Biochemist: Which surface of the target does this binder cover?

Structural biologist: A patch of loops, strand residues and a little helix on a GFA family protein from Pseudomonadota, where prolines and alanines lie among aspartates and a threonine. All the structures and binding outcomes we discuss are computed, not measured.

Biochemist: The target sequence is: MRSSCLCGACAFNLPAPAGPITACHCTQCRKLSGHFSASFDVPETALVWESRGALAEFTTPGGGTRGFCRDCGSSLWFRAADGAFSVEAGGIDGPTGGHLAAHIFTADGGDYYSLDDGLPQFAGAEP

The starting minibinder, 73 residues long, is: NNMSPEEEDALRQRKKKNVLKNMRILLRQIGEQAEIIKEHGPDSPEGQEAIEIIEALLEVLEKEKAIFDELSN

Folding the sequences together gives this model.
């Protein structure tokens, strides 16, 4: 399946279907996405880039790195300091074949929404 | 770098755990493609596509194993 940013300057392919999609409500994810991040784990080595000339990276003091398009701002992926890698489900062109499976860091969620989908909720990180 | 030996080893162990998680993800995806082959047959268009995907996933799995071996040395 293919991921791309809004303007098309960043695009890559990865294996389908998406694994379990996790919604992260932490303050960092909310600031970066404008709401919450919804992502699934995939080995970074499984990505095959079509175009990444506009790919920008931002590394936090905690050592996590986020990939985004410098031209349009689309958030694309996250790499933890230990190499754990995830792709934003919202960037997938067409069906993901996956489903939202859990909410994490719900203690940091915005006051403007509630979670009524019956999925597992974790106040902090999932084990 | 400024990490202590204990911090460096802890990070290396976390990286090894992540590679094992990646290998489990790849093995699950291979298993899902194998079910497509079983359902449609290896000579069907779906079965042939699944075989090609498995071959690509096996190449990625070899890369992950090489990373694990490097972290173990």
């Amino acid at each position: 399946m293919r991921s791309s940013c809004l303007c098309g300057a960043c695009a890559f392919n990865l294996p389908a279907p998406a694994g379990p999609i996790t919604a992260c409500h932490c303050t960092q994810c909310r600031k970066l996405s404008g709401h919450f991040s919804a992502s699934f784990d995939v080995p970074e080595t499984a990505l095959v880039w079509e175009s990444r000339g506009a790919l920008a990276e931002f590394t936090t003091p905690g050592g996590g790195t986020r990939g985004f398009c410098r031209d349009c701002g689309s958030s694309l992926w996250f790499r933890a300091a230990d190499g754990a890698f995830s792709v934003e489900a919202g960037g997938i062109d067409g069906p993901t074949g996956g489903h939202l499976a859990a909410h994490i860091f719900t203690a940091d969620g915005g006051d403007y929404y509630s979670l009524d989908d019956g999925l597992p909720q974790f106040a902090g990180a999932e084990p | 770098n400024n990490m202590s030996p204990e911090e460096e080893d802890a990070l290396r162990q976390r990286k090894k755990k992540n590679v094992l998680k990646n290998m489990r993800i790849l093995l699950r995806q291979i298993g899902e493609q194998a079910e497509i082959i079983k359902e449609h047959g290896p000579d069907s268009p779906e079965g042939q596509e699944a075989i090609e995907i498995i071959e690509a996933l096996l190449e990625v799995l070899e890369k992950e194993k090489a990373i694990f071996d490097e972290l173990s040395n």

How do they meet?

Structural biologist: On the binder's first helix, Leu11 and Lys15 rest against target Asp82, while Asn18 hydrogen-bonds to the backbone of target Gly83 and touches Ala84 beside it. Binder Lys21 forms a salt bridge with target Asp41, which binder Ile25 also contacts, and binder Asn22 and Leu26 lie against target Pro43. On the second helix, Leu57 meets target Pro15, Val60 covers target Thr45 and Ala46, and Glu64 hydrogen-bonds to that threonine.

Biochemist: Is the binder improved by Asn18→Arg with Ile25→Leu?

Structural biologist: It appears not; predicted binding worsens. Arg18 trades the backbone hydrogen bond for a salt bridge with target Asp82, and binder Val60 and Glu64 gain contact with target Pro43. But Leu25 only grazes target Asp41, and the binder's Lys21 loses its salt bridge. The losses may outweigh the gains.

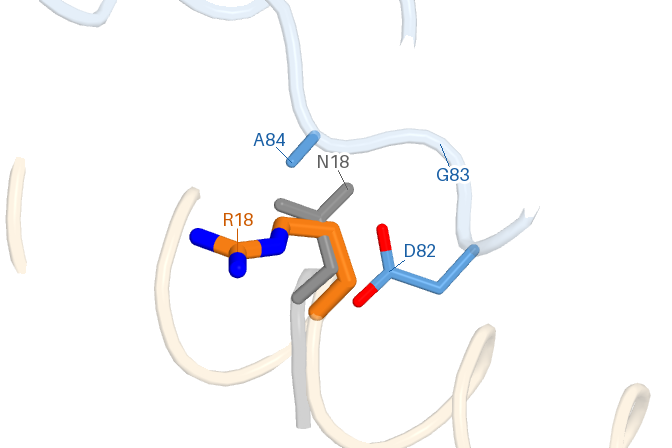
Asn18→Arg near target Asp82, Gly83 and Ala84, with the old side chain gray, the new one orange and target residues blue. Here and below, any dashes link polar atoms that lie close in one sampled model; the text counts only contacts that most of the models share.

Biochemist: Quick check on Leu11→Trp with Asn18→Tyr: gain, loss or wash?

Structural biologist: A large predicted loss, with no reliable bound arrangement. Bulky rings may fit poorly around target Asp82 and Gly83, though neither mutation can be singled out.

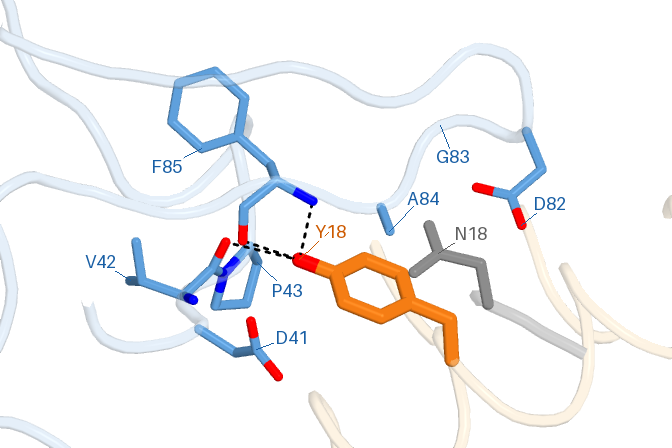
Asn18→Tyr, with target residues including Asp82, Gly83 and Ala84.

Biochemist: Is the Glu64→Ala candidate predicted to be the better binder?

Structural biologist: No, predicted far worse, and its placement becomes uncertain. Alanine cannot hydrogen-bond to target Thr45, which suggests that this bond helps anchor the second helix.

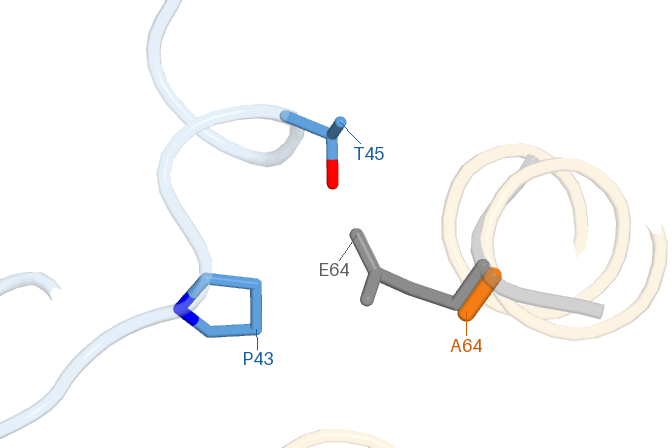
Glu64→Ala overlaid on the earlier pose, by target Pro43 and Thr45.

Biochemist: Would you label Glu64→Leu a gain, a loss or neutral?

Structural biologist: A large loss in predicted binding, again without a dependable pose. Leucine offers bulk but no polar partner for target Thr45, so size alone seems insufficient.

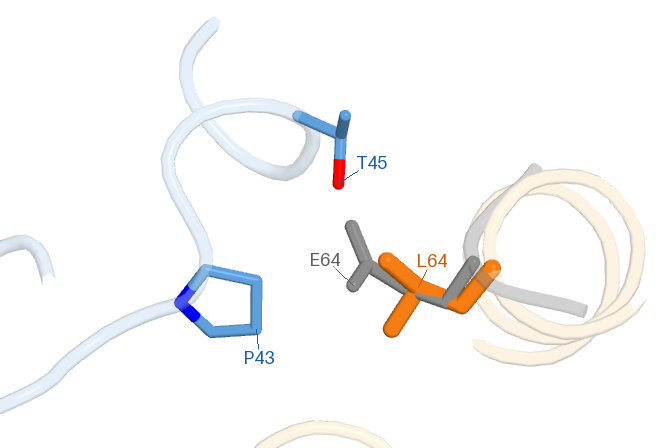
Glu64→Leu overlaid on the earlier pose, by target Pro43 and Thr45.

Biochemist: Is the version with Arg14→Leu and Ile25→Met a better binder than the running best?

Structural biologist: No, it is modelled as much poorer. In the running best, Arg14 just brushes target Asp82 and Ile25 leans on target Asp41. The candidate has no trustworthy pose, so contacts cannot say which mutation matters.

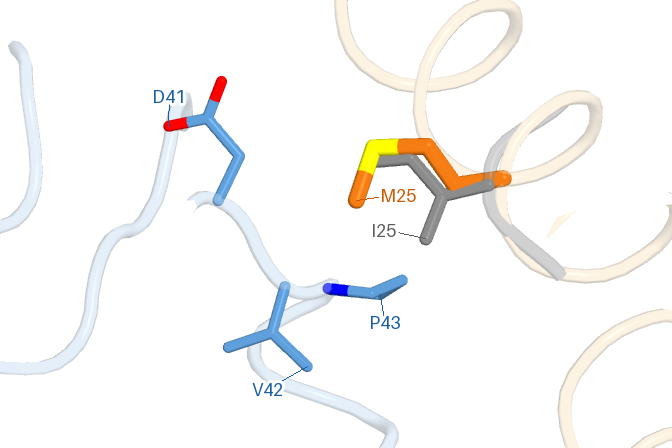
Ile25→Met overlaid on the earlier pose, by target Asp41, Val42 and Pro43.

Biochemist: With Leu11→Glu and Asn18→Gln, would you call the result stronger or weaker?

Structural biologist: Much weaker by prediction, with no settled placement. Glu11 puts a negative charge where leucine meets target Asp82, so repulsion is plausible, but the side chain bonding to target Gly83 lengthens at the same time.

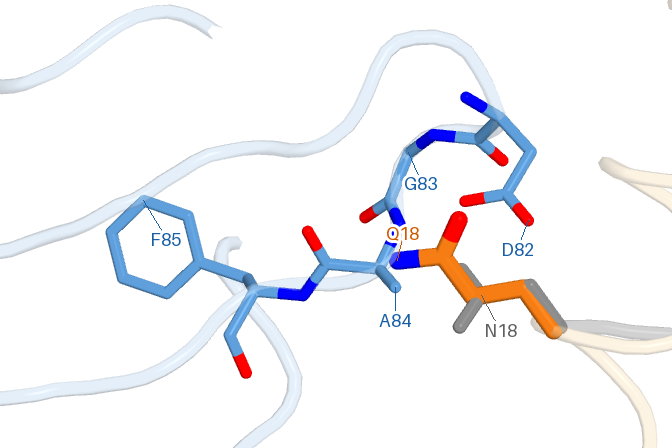
Asn18→Gln overlaid on the earlier pose, by target Asp82 through Phe85.

Biochemist: Do Asn22→Glu and Glu64→Gly improve the binder?

Structural biologist: It appears not; computed binding falls sharply and the pose is unclear. Glycine removes the side chain that bonds to target Thr45 and tends to loosen helices, while Glu22 brings charge to a position facing target Pro43. Either could hurt.

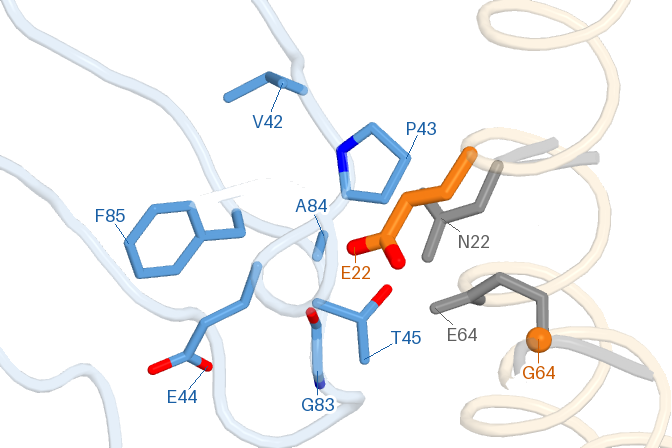
Glu64→Gly and Asn22→Glu overlaid on the earlier pose, with target residues including Pro43, Thr45 and Ala84.

Biochemist: Leu11→His with Ile67→Thr: gain, loss or wash?

Structural biologist: A heavy predicted loss, without a convincing complex. Leu11 contacts target Asp82, and Ile67, on the second helix, skims target Thr45. Both replacements are more polar, but such modest contacts don't readily explain the drop.

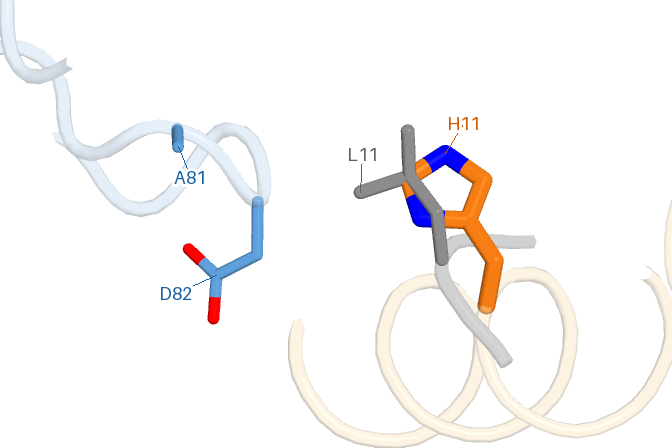
Leu11→His beside target Ala81 and Asp82.

Biochemist: Is Lys21→Asn predicted to bind better?

Structural biologist: No, predicted far worse, with no clear docking position. Short, neutral asparagine cannot keep the salt bridge to target Asp41, which this design probably relies on.

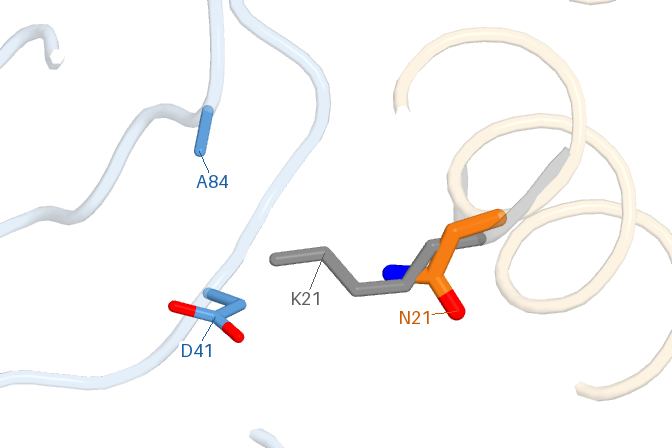
Lys21→Asn with target Asp41 and Ala84.

Biochemist: How would you label Lys21→His: gain, loss or neutral?

Structural biologist: A large computed loss, and the pose is again doubtful. Histidine is shorter than lysine and mostly uncharged at neutral pH, so it too is probably a poor partner for target Asp41.

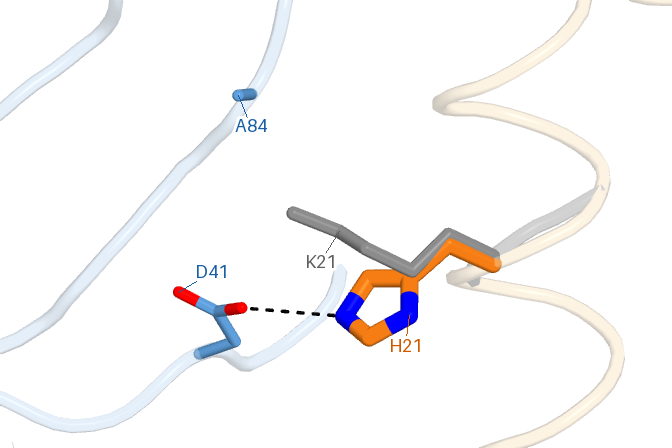
Lys21→His with target Asp41 and Ala84.

Biochemist: Does the candidate with Asn18→Tyr and Glu32→Tyr beat the running best?

Structural biologist: No, it is expected to bind less well. Tyr18 lies against target Asp82 and Ala84 but gives up the bond to target Gly83. Farther along the first helix, position 32 hardly reaches target Pro17 with either side chain. The visible difference is at position 18, though that doesn't isolate the cause.

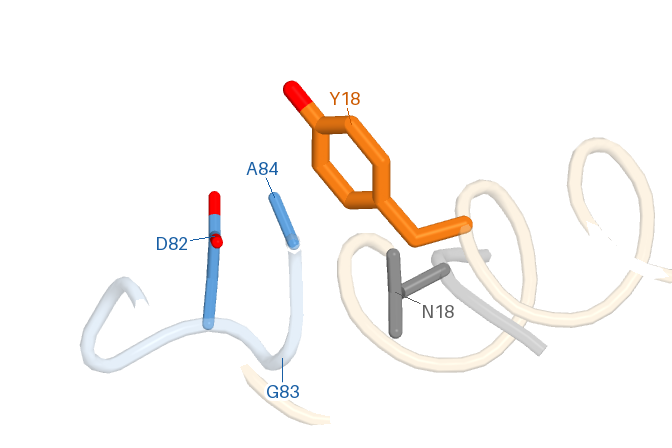
Asn18→Tyr beside target Asp82, Gly83 and Ala84.

Biochemist: Would Arg14→Thr with Asn22→Val make a stronger or weaker binder?

Structural biologist: Far weaker, the prediction says, and it cannot be placed reliably. Arg14 has only a glancing contact with target Asp82, while Asn22 sits on target Pro43. Both new residues branch at the beta carbon, which may destabilize the first helix.

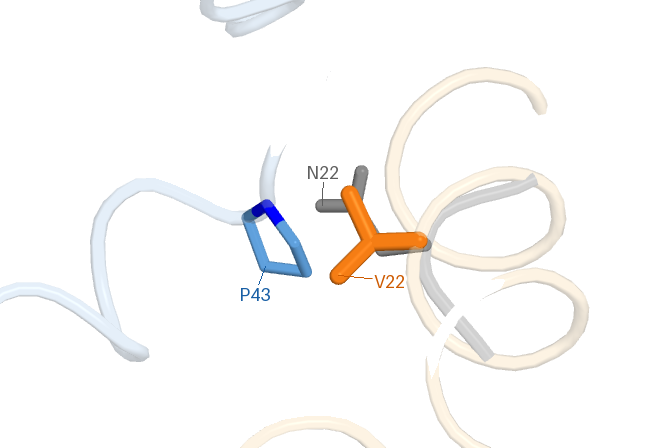
Asn22→Val overlaid on the earlier pose, by target Pro43.

Biochemist: Is the binder improved by Asn18→Gln with Ala56→Gln?

Structural biologist: It appears so; predicted binding improves. Gln18 stays against target Ala84 without the bond to target Gly83, so that bond seems dispensable. On the second helix, Gln56 just reaches target Pro15, where alanine has no lasting contact, and binder Val60 and Glu64 now meet target Pro43. Better seating of that helix may be the reason. The credit goes to the pair, and both carry forward in the new running best.

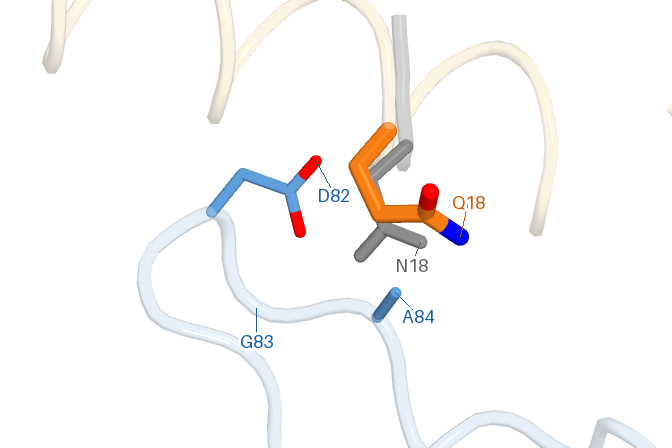
Asn18→Gln beside target Asp82, Gly83 and Ala84.

Biochemist: Quick check on Glu64→Gln: gain, loss or wash?

Structural biologist: A large predicted loss, leaving no credible pose. Glu64 now touches target Pro43 as well as bonding to target Thr45. Glutamine has similar reach and can hydrogen-bond, so the charged carboxylate, a stronger acceptor, seems to matter.

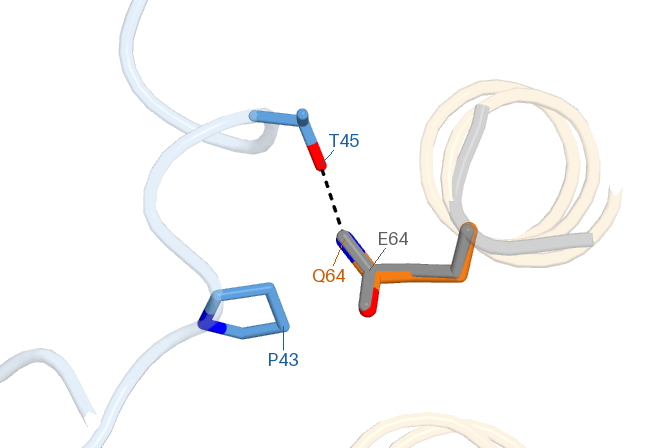
Glu64→Gln beside target Pro43 and Thr45.

Biochemist: Is Ile25→Met by itself predicted to give the better binder?

Structural biologist: Yes, predicted better, and it joins the running best. By this stage Ile25 has no steady hold on the target, whereas Met25 lies across target Asp41, Val42 and Pro43. Its longer, flexible chain probably follows that surface more closely. The earlier loss with this mutation may therefore reflect Arg14→Leu or the different background.

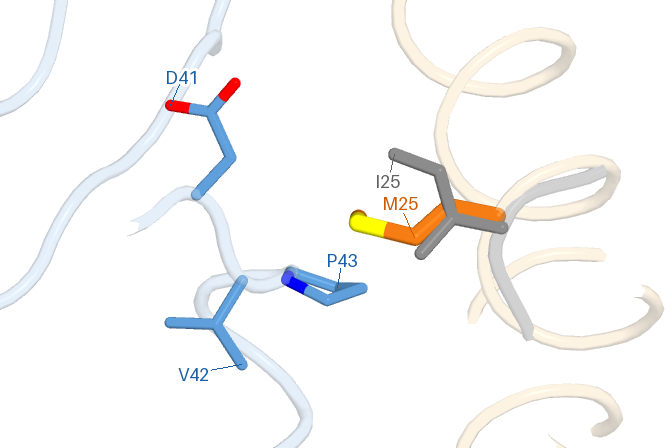
Ile25→Met beside target Asp41, Val42 and Pro43.

Biochemist: Label Lys16→Met with Glu55→Arg: gain, loss or neutral?

Structural biologist: Neutral, as computed, so neither is kept. Position 16 on the first helix and position 55 on the second make no sustained target contact before or after. Binder Ile53 picks up a contact with target Ala16, without evident benefit.

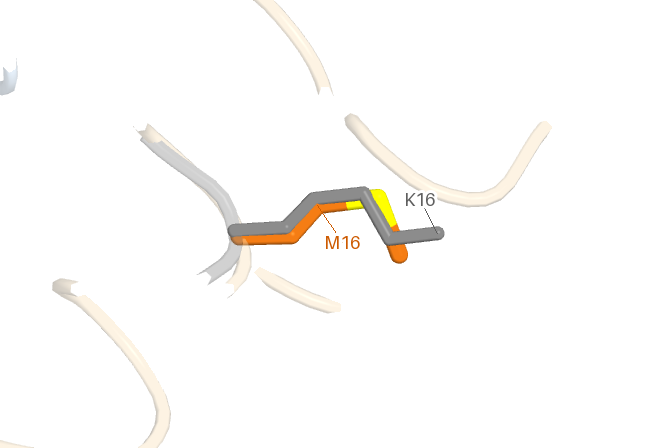
Lys16→Met, with no target residue near enough to draw.

Biochemist: Is the Glu64→Thr version better than the running best?

Structural biologist: No, it is predicted to be poorer. Thr64 keeps a hydrogen bond to target Thr45 but no longer reaches target Pro43. Keeping the bond may explain why the drop is milder than with other replacements here, although the background differs too.

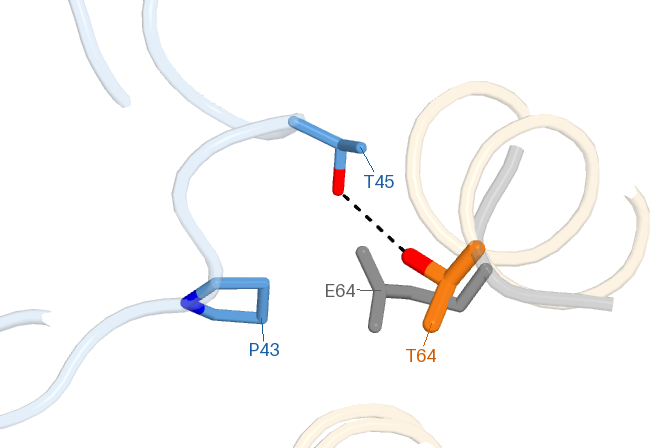
Glu64→Thr beside target Pro43 and Thr45.

Biochemist: With Gln18→Asp and Glu64→Gln, stronger or weaker?

Structural biologist: Much weaker in the model, with no well-defined pose. Glu64→Gln, facing target Pro43 and Thr45, is already costly alone. Asp18 replaces the glutamine on target Ala84 and might repel target Asp82, but its share is unknown.

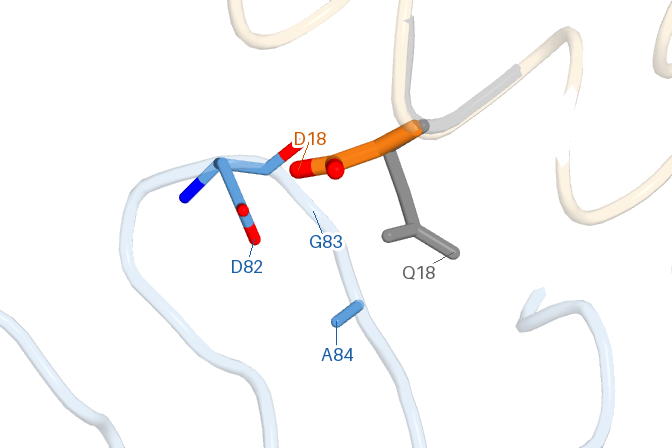
Gln18→Asp overlaid on the earlier pose, by target Asp82, Gly83 and Ala84.

Biochemist: Does Gln56→Gly improve the binder?

Structural biologist: It appears not; predicted binding worsens. In the running best, Gln56 now rests against target Pro15. Glycine loses that contact, and binder Val60 comes off target Pro43. Lost packing and a more flexible helix could both contribute.

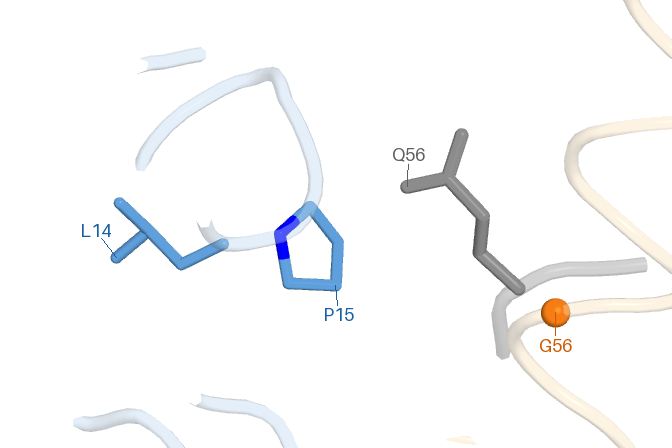
Gln56→Gly beside target Leu14 and Pro15.

Biochemist: Which design is best overall?

Structural biologist: The one carrying Asn18→Gln, Ile25→Met and Ala56→Gln. It is predicted to bind far better than the start, with a confidently modelled interface. Its sequence is: NNMSPEEEDALRQRKKKQVLKNMRMLLRQIGEQAEIIKEHGPDSPEGQEAIEIIEQLLEVLEKEKAIFDELSN

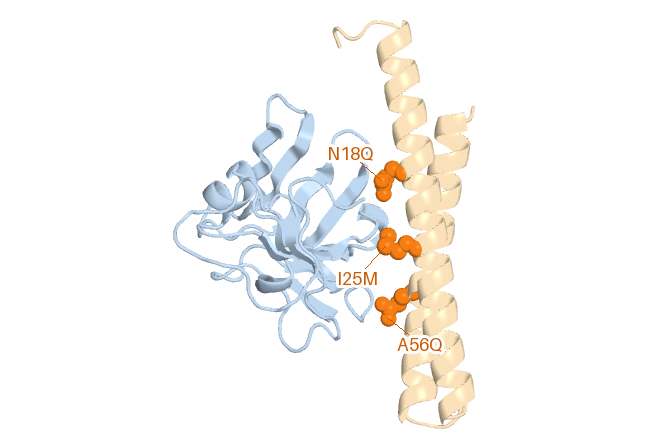
The final complex, with the target pale blue, the binder pale orange and side chains that differ from the start as orange spheres.

Biochemist: So what does this target want from a binder?

Structural biologist: The predictions favor two helices packed around target Pro43, using binder Asn22, Met25, Leu26, Val60 and Glu64. Position 25 does best with a long, flexible, nonpolar side chain, and position 64 with glutamate, which also hydrogen-bonds to target Thr45. Binder Val60 and Lys63 cover that threonine, while binder Gln56 and Leu57 have the reach to meet target Pro15. On the first helix, neutral Gln18 rests on target Ala84 and Lys15 on target Asp82.

The predictions disfavor every tested replacement of binder Glu64, and glycine at position 56. They also argue for keeping binder Lys21, although its salt bridge is not among the final contacts. More tentatively, since the evidence comes from paired mutations, they argue against bulky residues at binder positions 11 and 18, acidic ones near target Asp82, and glutamate or valine at binder position 22.